Q: The C-terminal domain of a TetR/AcrR family transcriptional regulator from Escherichia coli presents a long greasy groove between helices, edged with arginine, lysine and amide side chains. What must a 68-residue minibinder do here?
Target sequence: SWSHYHLQRLMISEAGRSGIGELYYARMQKLRSNVSALFTDLMNQNILRKDDPVLAAEYFRSLLQADILEPLLLKARKDQPDESEIVMKAQASVNAFMKLYGPEKIEDVAKTSF
Starting binder: DDDDDDDDEEEEEEFEELFTIIFGLFPAALRYMFRNYFRPFVRRNGIDEEEVDELVEEALAILERSME

Here is the predicted structure of the unmutated complex.
Amino acid sequence: SWSHYHLQRLMISEAGRSGIGELYYARMQKLRSNVSALFTDLMNQNILRKDDPVLAAEYFRSLLQADILEPLLLKARKDQPDESEIVMKAQASVNAFMKLYGPEKIEDVAKTSF
Amino acid sequence: DDDDDDDDEEEEEEFEELFTIIFGLFPAALRYMFRNYFRPFVRRNGIDEEEVDELVEEALAILERSME
């Protein structure tokens, strides 16, 4: 294994080699499947707007990672986000996601304060 | 101190840090989404809240198991 290689370098530069990149990809596939299955059920119950649940899950993941993943991958940011930042980022991402996939009357019940 | 069954300690630490961040984002988002969007919506529309609770709890449980 390579102690000084970053995970993203493994995924880009060592296609076909088993290891860290493959493990990361497998875990991400589990996350994608889990979220997609949840969204399928919620769409069937009209809690989410009916659409392609696989695509919705991809947008959800993309929003969650939008300004955290790249800085860490590029080593532009050296500290981990703390729990408070994770919660805040998650909330912002959900608010954006629900503008895309929420039912029509979702705004009345969304609270962003305290 | 290399081992054929283990990745290098530095690479493993970087992977675990990144994965921990990703794993923290998804459950936090699902819990927030449930409490602030799904639960109020199902209560207002007479949808079975317990069914939605179970769906979200199952998804969270599966998410935690994917850290294996």
């Amino acid at each position: 294994s390579w102690s000084h290689y970053h995970l993203q370098r493994l995924m880009i530069s060592e296609a076909g080699r088993s290891g860290i990149g493959e493990l990361y990809y497998a875990r991400m596939q589990k996350l994608r499947s889990n979220v997609s299955a949840l969204f399928t059920d919620l769409m069937n119950q009209n809690i989410l707007r009916k659409d392609d649940p696989v695509l919705a899950a991809e947008y959800f993941r993309s929003l969650l990672q939008a300004d955290i993943l790249e800085p860490l991958l590029l080593k532009a940011r050296k500290d981990q986000p703390d729990e408070s930042e994770i919660v805040m980022k998650a909330q912002a991402s959900v608010n954006a996601f629900m503008k895309l996939y929420g039912p029509e009357k979702i705004e009345d019940v969304a609270k962003t304060s305290f | 101190d290399d081992d054929d069954d283990d990745d290098d300690e530095e690479e493993e630490e970087e992977f675990e840090e990144l994965f921990t961040i990703i794993f923290g984002l998804f459950p936090a988002a699902l819990r927030y989404m449930f409490r602030n969007y799904f639960r109020p919506f199902v209560r207002r529309n007479g949808i079975d809240e317990e069914e939605v609770d179970e769906l979200v709890e199952e998804a969270l449980a599966i998410l935690e198991r994917s850290m294996e």

A: It must bury enough oily surface to fill the groove while still satisfying the polar groups along its edge. The starting binder lays a long helix 1 in the groove and packs helix 2 alongside. In its middle, F26, L30, M33 and F38 cover target residues such as L31, F60, L64 and M98. Both the structures and the binding effects discussed here are computed, not measured.

Q: Start on helix 2, with I62A. Does this substitution favour or disfavour binding?

A: It is predicted to favour binding, and A62 is carried into the current lead. I62 packs on the target's N34. A62 still does, and its backbone also hydrogen-bonds to N34. A likely reason is size: a smaller side chain lets helix 2 sit closer to this polar residue. Elsewhere, the binder's F19 gains a contact with the target's M28.

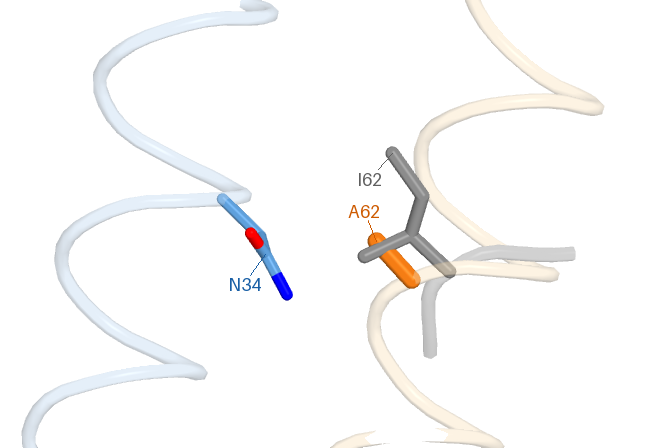
I62A beside the target's N34, with the old side chain in gray, the new one in orange and the target in blue. Each close-up shows one of several predicted models, with close polar atoms joined by dashes; some don't hold up in repeat predictions, and the text doesn't count them.

Q: Near the start of helix 1, how does the F15V variant compare with the current lead in affinity?

A: It is predicted to match the lead closely, so F15 stays. F15 lies against the target's I20 and Y24, whereas V15 only grazes I20. The smaller side chain gives up aromatic contact, yet the modelled affinity hardly registers it, which suggests that this end of the helix contributes little.

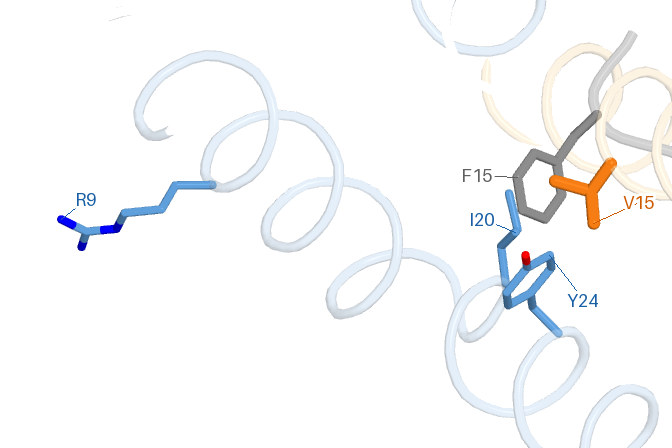
F15V near the target's R9, I20 and Y24.

Q: Further along helix 1, Y32L and Y37M are made together. Improvement or regression?

A: A large regression, by prediction, and neither is kept. Y32 packs on the target's Q91, V94 and N95, and Y37 on V94 and M98; both tyrosines hydrogen-bond to N95. L32 touches A90 and Q91, M37 keeps only M98, and the binder shifts in its modelled position. The probable cause is lost polarity, since neither new side chain replaces the hydrogen bonds to N95. The pair doesn't show which tyrosine matters more.

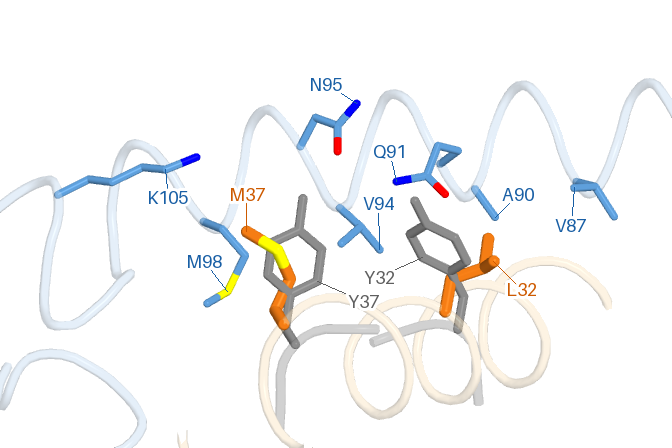
Y32L and Y37M among the target's V87, A90, Q91, V94, N95, M98 and K105.

Q: Does E16T, on helix 1, favour or disfavour binding?

A: Neither, according to the prediction, and E16 remains. E16 forms a salt bridge with the target's R27, while T16 has no lasting contact there. F19 also loses M28. Opposite charges should attract, but this pairing appears to add little to the computed binding, perhaps because it is exposed to water.

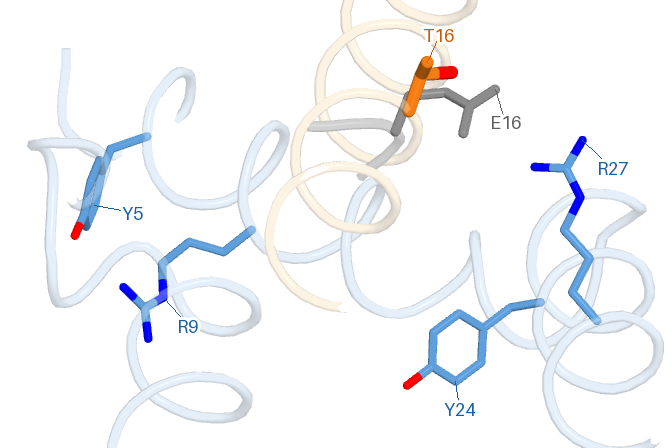
E16T near the target's Y5, R9, Y24 and R27.

Q: How does D6E, in the acidic stretch that opens helix 1, compare with the current lead?

A: Its predicted affinity is much the same, and D6 stays. Neither D6 nor E6 holds a steady contact with the target, and the substitution keeps the negative charge. F19 again loses M28, with no visible penalty.

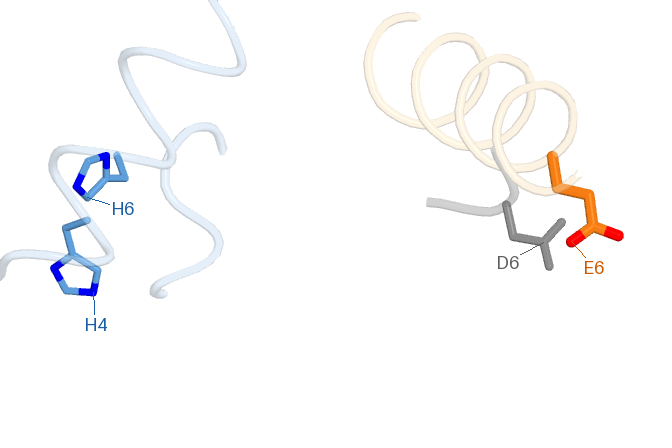
D6E near the target's H4 and H6.

Q: Back at position 15, is F15I an improvement or a regression?

A: Neither; it is expected to perform on par, and F15 is retained. I15 still packs on both I20 and Y24 of the target. Like valine, isoleucine is greasy, and oily character seems to be enough here without an aromatic ring.

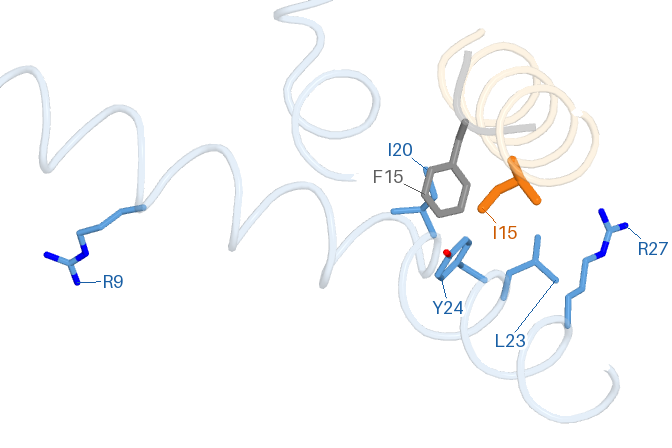
F15I near the target's R9, I20, L23, Y24 and R27.

Q: E9L swaps a charge for a greasy side chain on helix 1. Does it favour binding?

A: It is predicted neither to favour nor to disfavour it, so E9 stays. Neither E9 nor L9 makes a steady contact with the target. A hydrophobic side chain probably helps only where it finds a surface to cover, and L9 finds none.

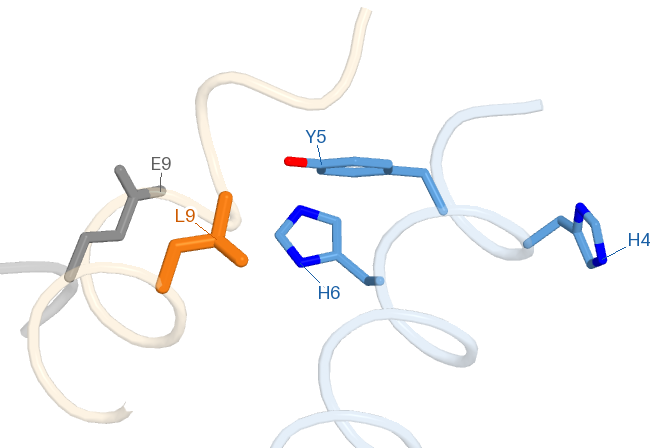
E9L near the target's H4, Y5 and H6.

Q: D7F and E12L put two greasy side chains on helix 1 at once. How does this variant compare?

A: It is predicted to match the current lead closely, and neither substitution is adopted. D7 only brushes the target's H6, while F7 packs on G19 and I20. L12, however, loses the contact that E12 makes with I20. F15 gains L23 and L18 loses L69. Contacts are exchanged rather than clearly added, which may be why the result is level.

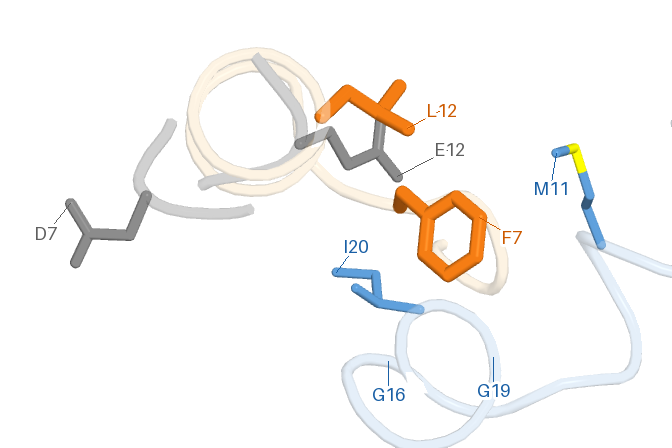
D7F and E12L near the target's M11, G16, G19 and I20, with the old binder laid onto the new pose.

Q: Position 62 now holds alanine. Is A62S an improvement or a regression?

A: Neither, by prediction, and A62 stays. S62 only skims the target's N34, and the backbone hydrogen bond seen with A62 is gone. The contacts alone would suggest a loss, but none is predicted. Serine is also small, so size may count for more here than that one hydrogen bond.

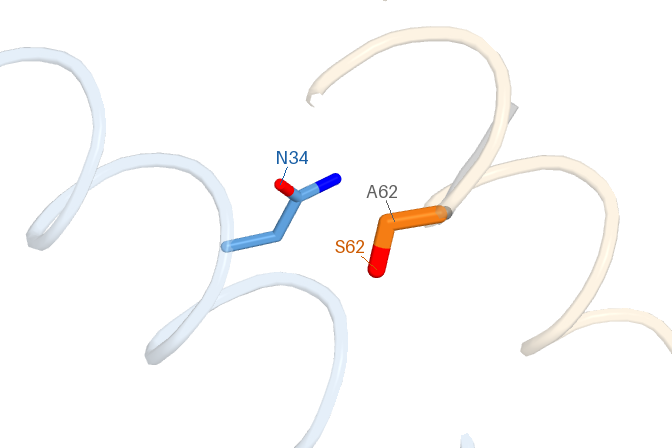
A62S beside the target's N34.

Q: E13Q removes a negative charge from helix 1. Does it favour or disfavour binding?

A: The prediction says neither, so E13 remains. Neither side chain holds a steady target contact, and losing the charge changes little. F19 loses M28 once more.

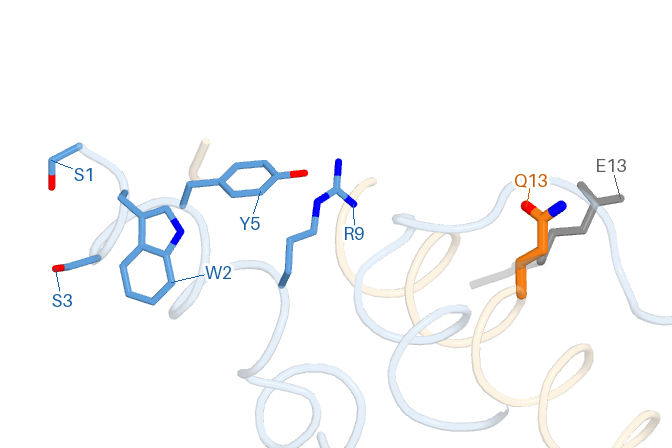
E13Q near the target's S1, W2, S3, Y5 and R9.

Q: D7N near the start of helix 1 is paired with F41Y near its far end. How does the variant compare?

A: Its computed affinity is close to the current lead's, and both original residues stay. F41 packs on the target's I47 and P103. Y41 keeps both and adds a side-chain hydrogen bond to the backbone of N46. N7 loses D7's faint touch on H6, and F19 loses M28. The new hydrogen bond brings no visible gain, though the pairing could hide a small one.

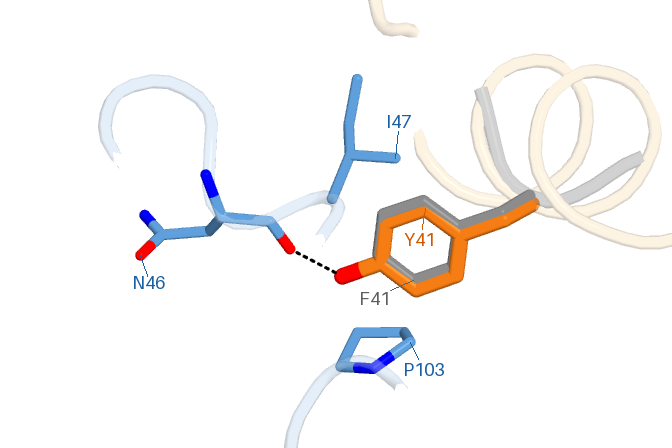
F41Y near the target's N46, I47 and P103.

Q: Taken alone, is E12L an improvement or a regression?

A: Neither; it is modelled as on par, and E12 is kept. Both E12 and L12 pack on the target's I20, so the exchange preserves the contact. The binder's E17 also gains a hydrogen bond to the target's Q80, again without a detectable benefit.

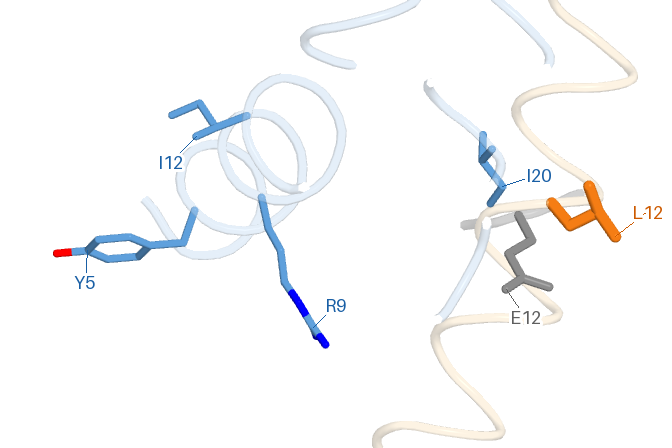
E12L near the target's Y5, R9, I12 and I20.

Q: Does D7Y, an aromatic substitution at position 7, favour binding?

A: It is predicted to do neither good nor harm, and D7 stays. Y7 finds no steady partner on the target. E17 gains a hydrogen bond to Q80, while F15 loses Y24, F19 loses M28 and A29 loses A90. The contacts don't explain why these losses leave the prediction unchanged.

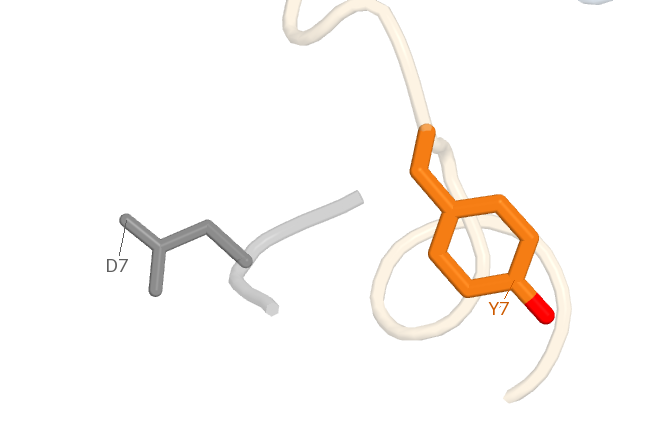
D7Y with the old binder laid onto the new pose; no target residue is close enough to be drawn.

Q: How does the E10N variant, also on helix 1, compare with the current lead?

A: It is expected to match it, so E10 stays. E10 has only a glancing touch on the target's S3, and N10 has no steady contact. With so little interface here, replacing a charge with a neutral amide has little to act on.

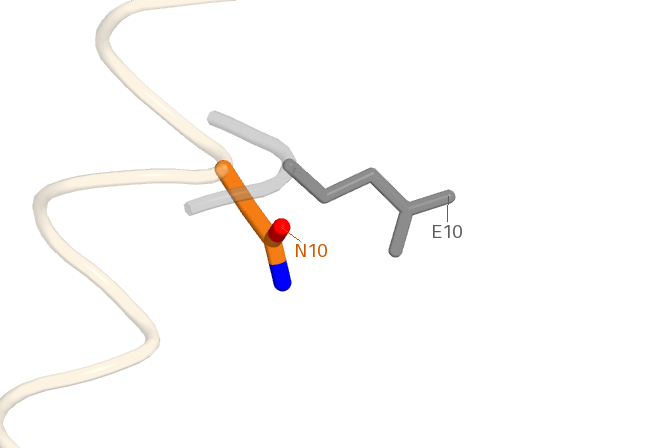
E10N with the old binder laid onto the new pose; no target residue is close enough to be drawn.

Q: D4S on helix 1 comes with V52Q on helix 2. Improvement or regression?

A: A regression, and a large one by prediction; neither is kept. V52 packs on the target's I47. Q52 gives that up for a hydrogen bond to Q45, and M33 loses its contact with F39. Position 4 touches nothing before or after, so suspicion falls on V52Q: a polar side chain probably suits the greasy patch at I47 poorly. The two substitutions aren't separated, so this remains an inference.

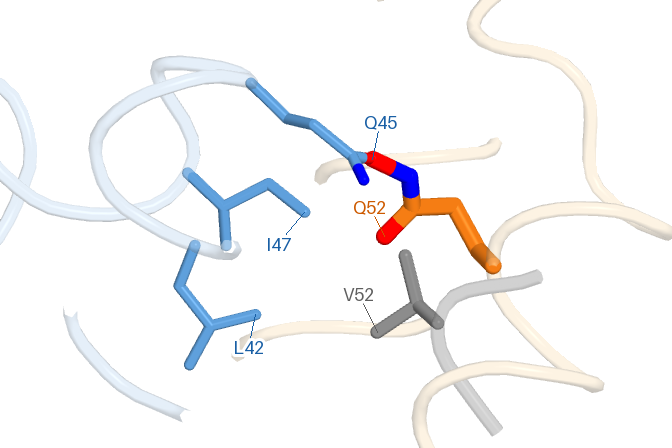
V52Q near the target's L42, Q45 and I47.

Q: F19H on helix 1 is combined with L63I on helix 2. Does the pair favour or disfavour binding?

A: It is predicted to favour binding, and both substitutions join the current lead. F19 packs on the target's Y24 and M28; H19 instead packs on R27 and hydrogen-bonds to it. I63 keeps L63's contact with L31, while L18 loses L69. Histidine's polarity plausibly suits R27 better than phenylalanine does, but the pair leaves the credit unassigned.

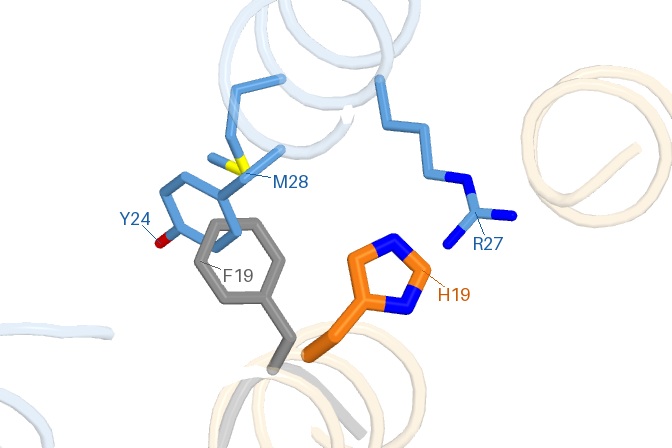
F19H near the target's Y24, R27 and M28.

Q: On this new lead, how does D7F with F15V compare?

A: The predicted affinity is about equal, so D7 and F15 remain. F7 finds no steady contact this time. V15 still packs on the target's I20, as F15 does, so the smaller greasy side chain again appears sufficient.

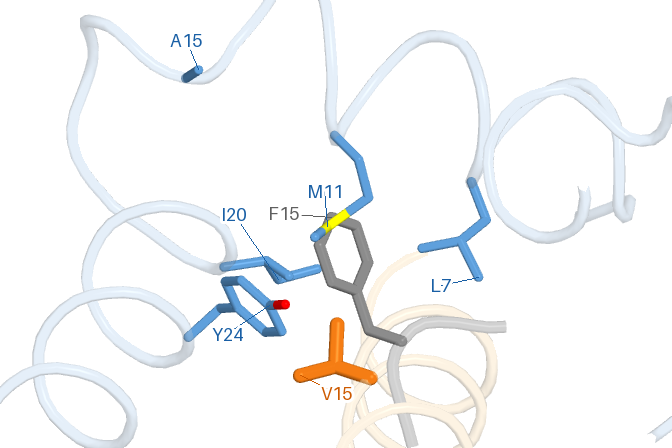
F15V near the target's L7, M11, A15, I20 and Y24.

Q: D1S and D4E alter the very start of the binder. Improvement or regression?

A: Neither, by prediction, and both aspartates stay. None of the old or new side chains has a steady target contact. The binder's E11 does come close to the target's E14, where like charges should repel, but no cost shows in the result.

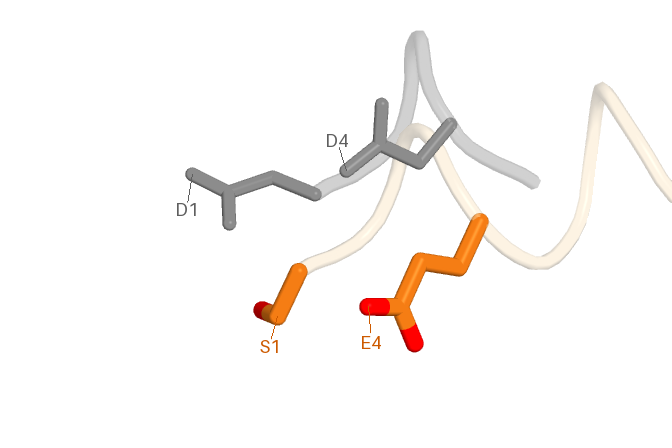
D1S and D4E at the start of the binder; no target residue is close enough to be drawn.

Q: Does D8N, on helix 1, favour or disfavour binding?

A: It is predicted to do neither, and D8 stays. Position 8 has no steady target contact with either residue. L18 regains L69, yet the modelled affinity doesn't move.

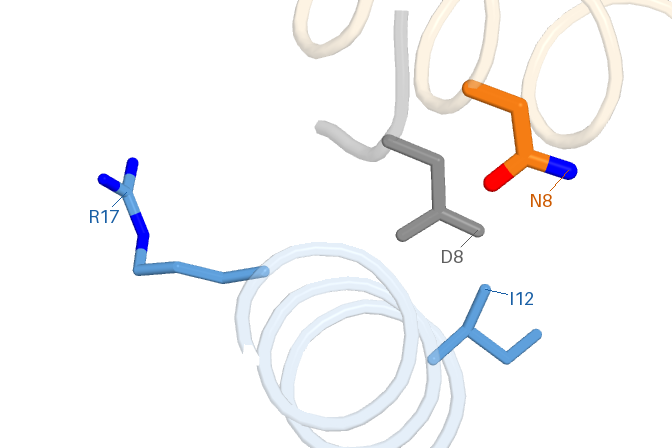
D8N near the target's I12 and R17.

Q: Which design stands as the overall best, and what does it carry?

A: It is the starting binder with I62A, F19H and L63I, predicted to bind better than the start, in a complex modelled with confidence.
Final binder: DDDDDDDDEEEEEEFEELHTIIFGLFPAALRYMFRNYFRPFVRRNGIDEEEVDELVEEALAAIERSME

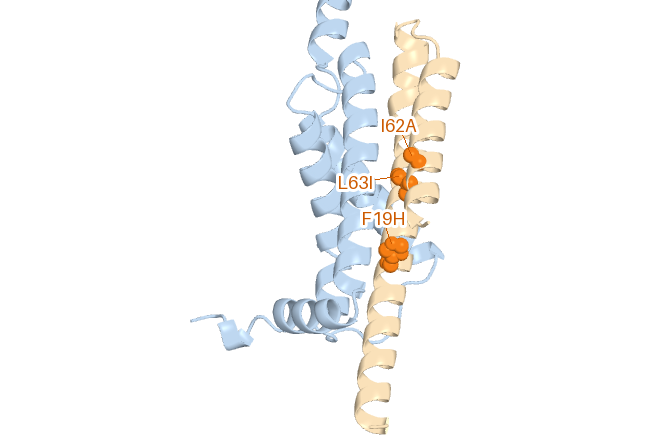
The whole final complex, with the target in pale blue, the binder in pale orange and the side chains that differ from the start as orange spheres.

Q: What, then, does this target want from a binder?

A: The predictions favor a greasy core with a few well-placed polar contacts. In the final model, F26, L30, M33 and F38 fill the groove around the target's L38, F60, L64 and M98. They were never varied, so their importance is read from contacts alone. Y32 and Y37 should stay aromatic and able to hydrogen-bond to N95: replacing both is predicted to be very costly, though their shares are unknown.

On helix 2, position 62 favors a small residue beside N34, with alanine and serine level and isoleucine worse. Position 52 probably needs a greasy side chain against I47, and glutamine is best avoided, with the caveat that it was tried only alongside D4S. At position 19, histidine facing R27 looks promising, but its gain is shared with L63I.

Position 15 accepts phenylalanine, isoleucine or valine. The acidic opening of helix 1 tolerates many single changes, and greasy or aromatic residues there bring no predicted gain. Nor does an added contact guarantee one: the extra hydrogen bonds from Y41 and E17 leave the prediction level. The better prospects lie where the binder already meets the groove.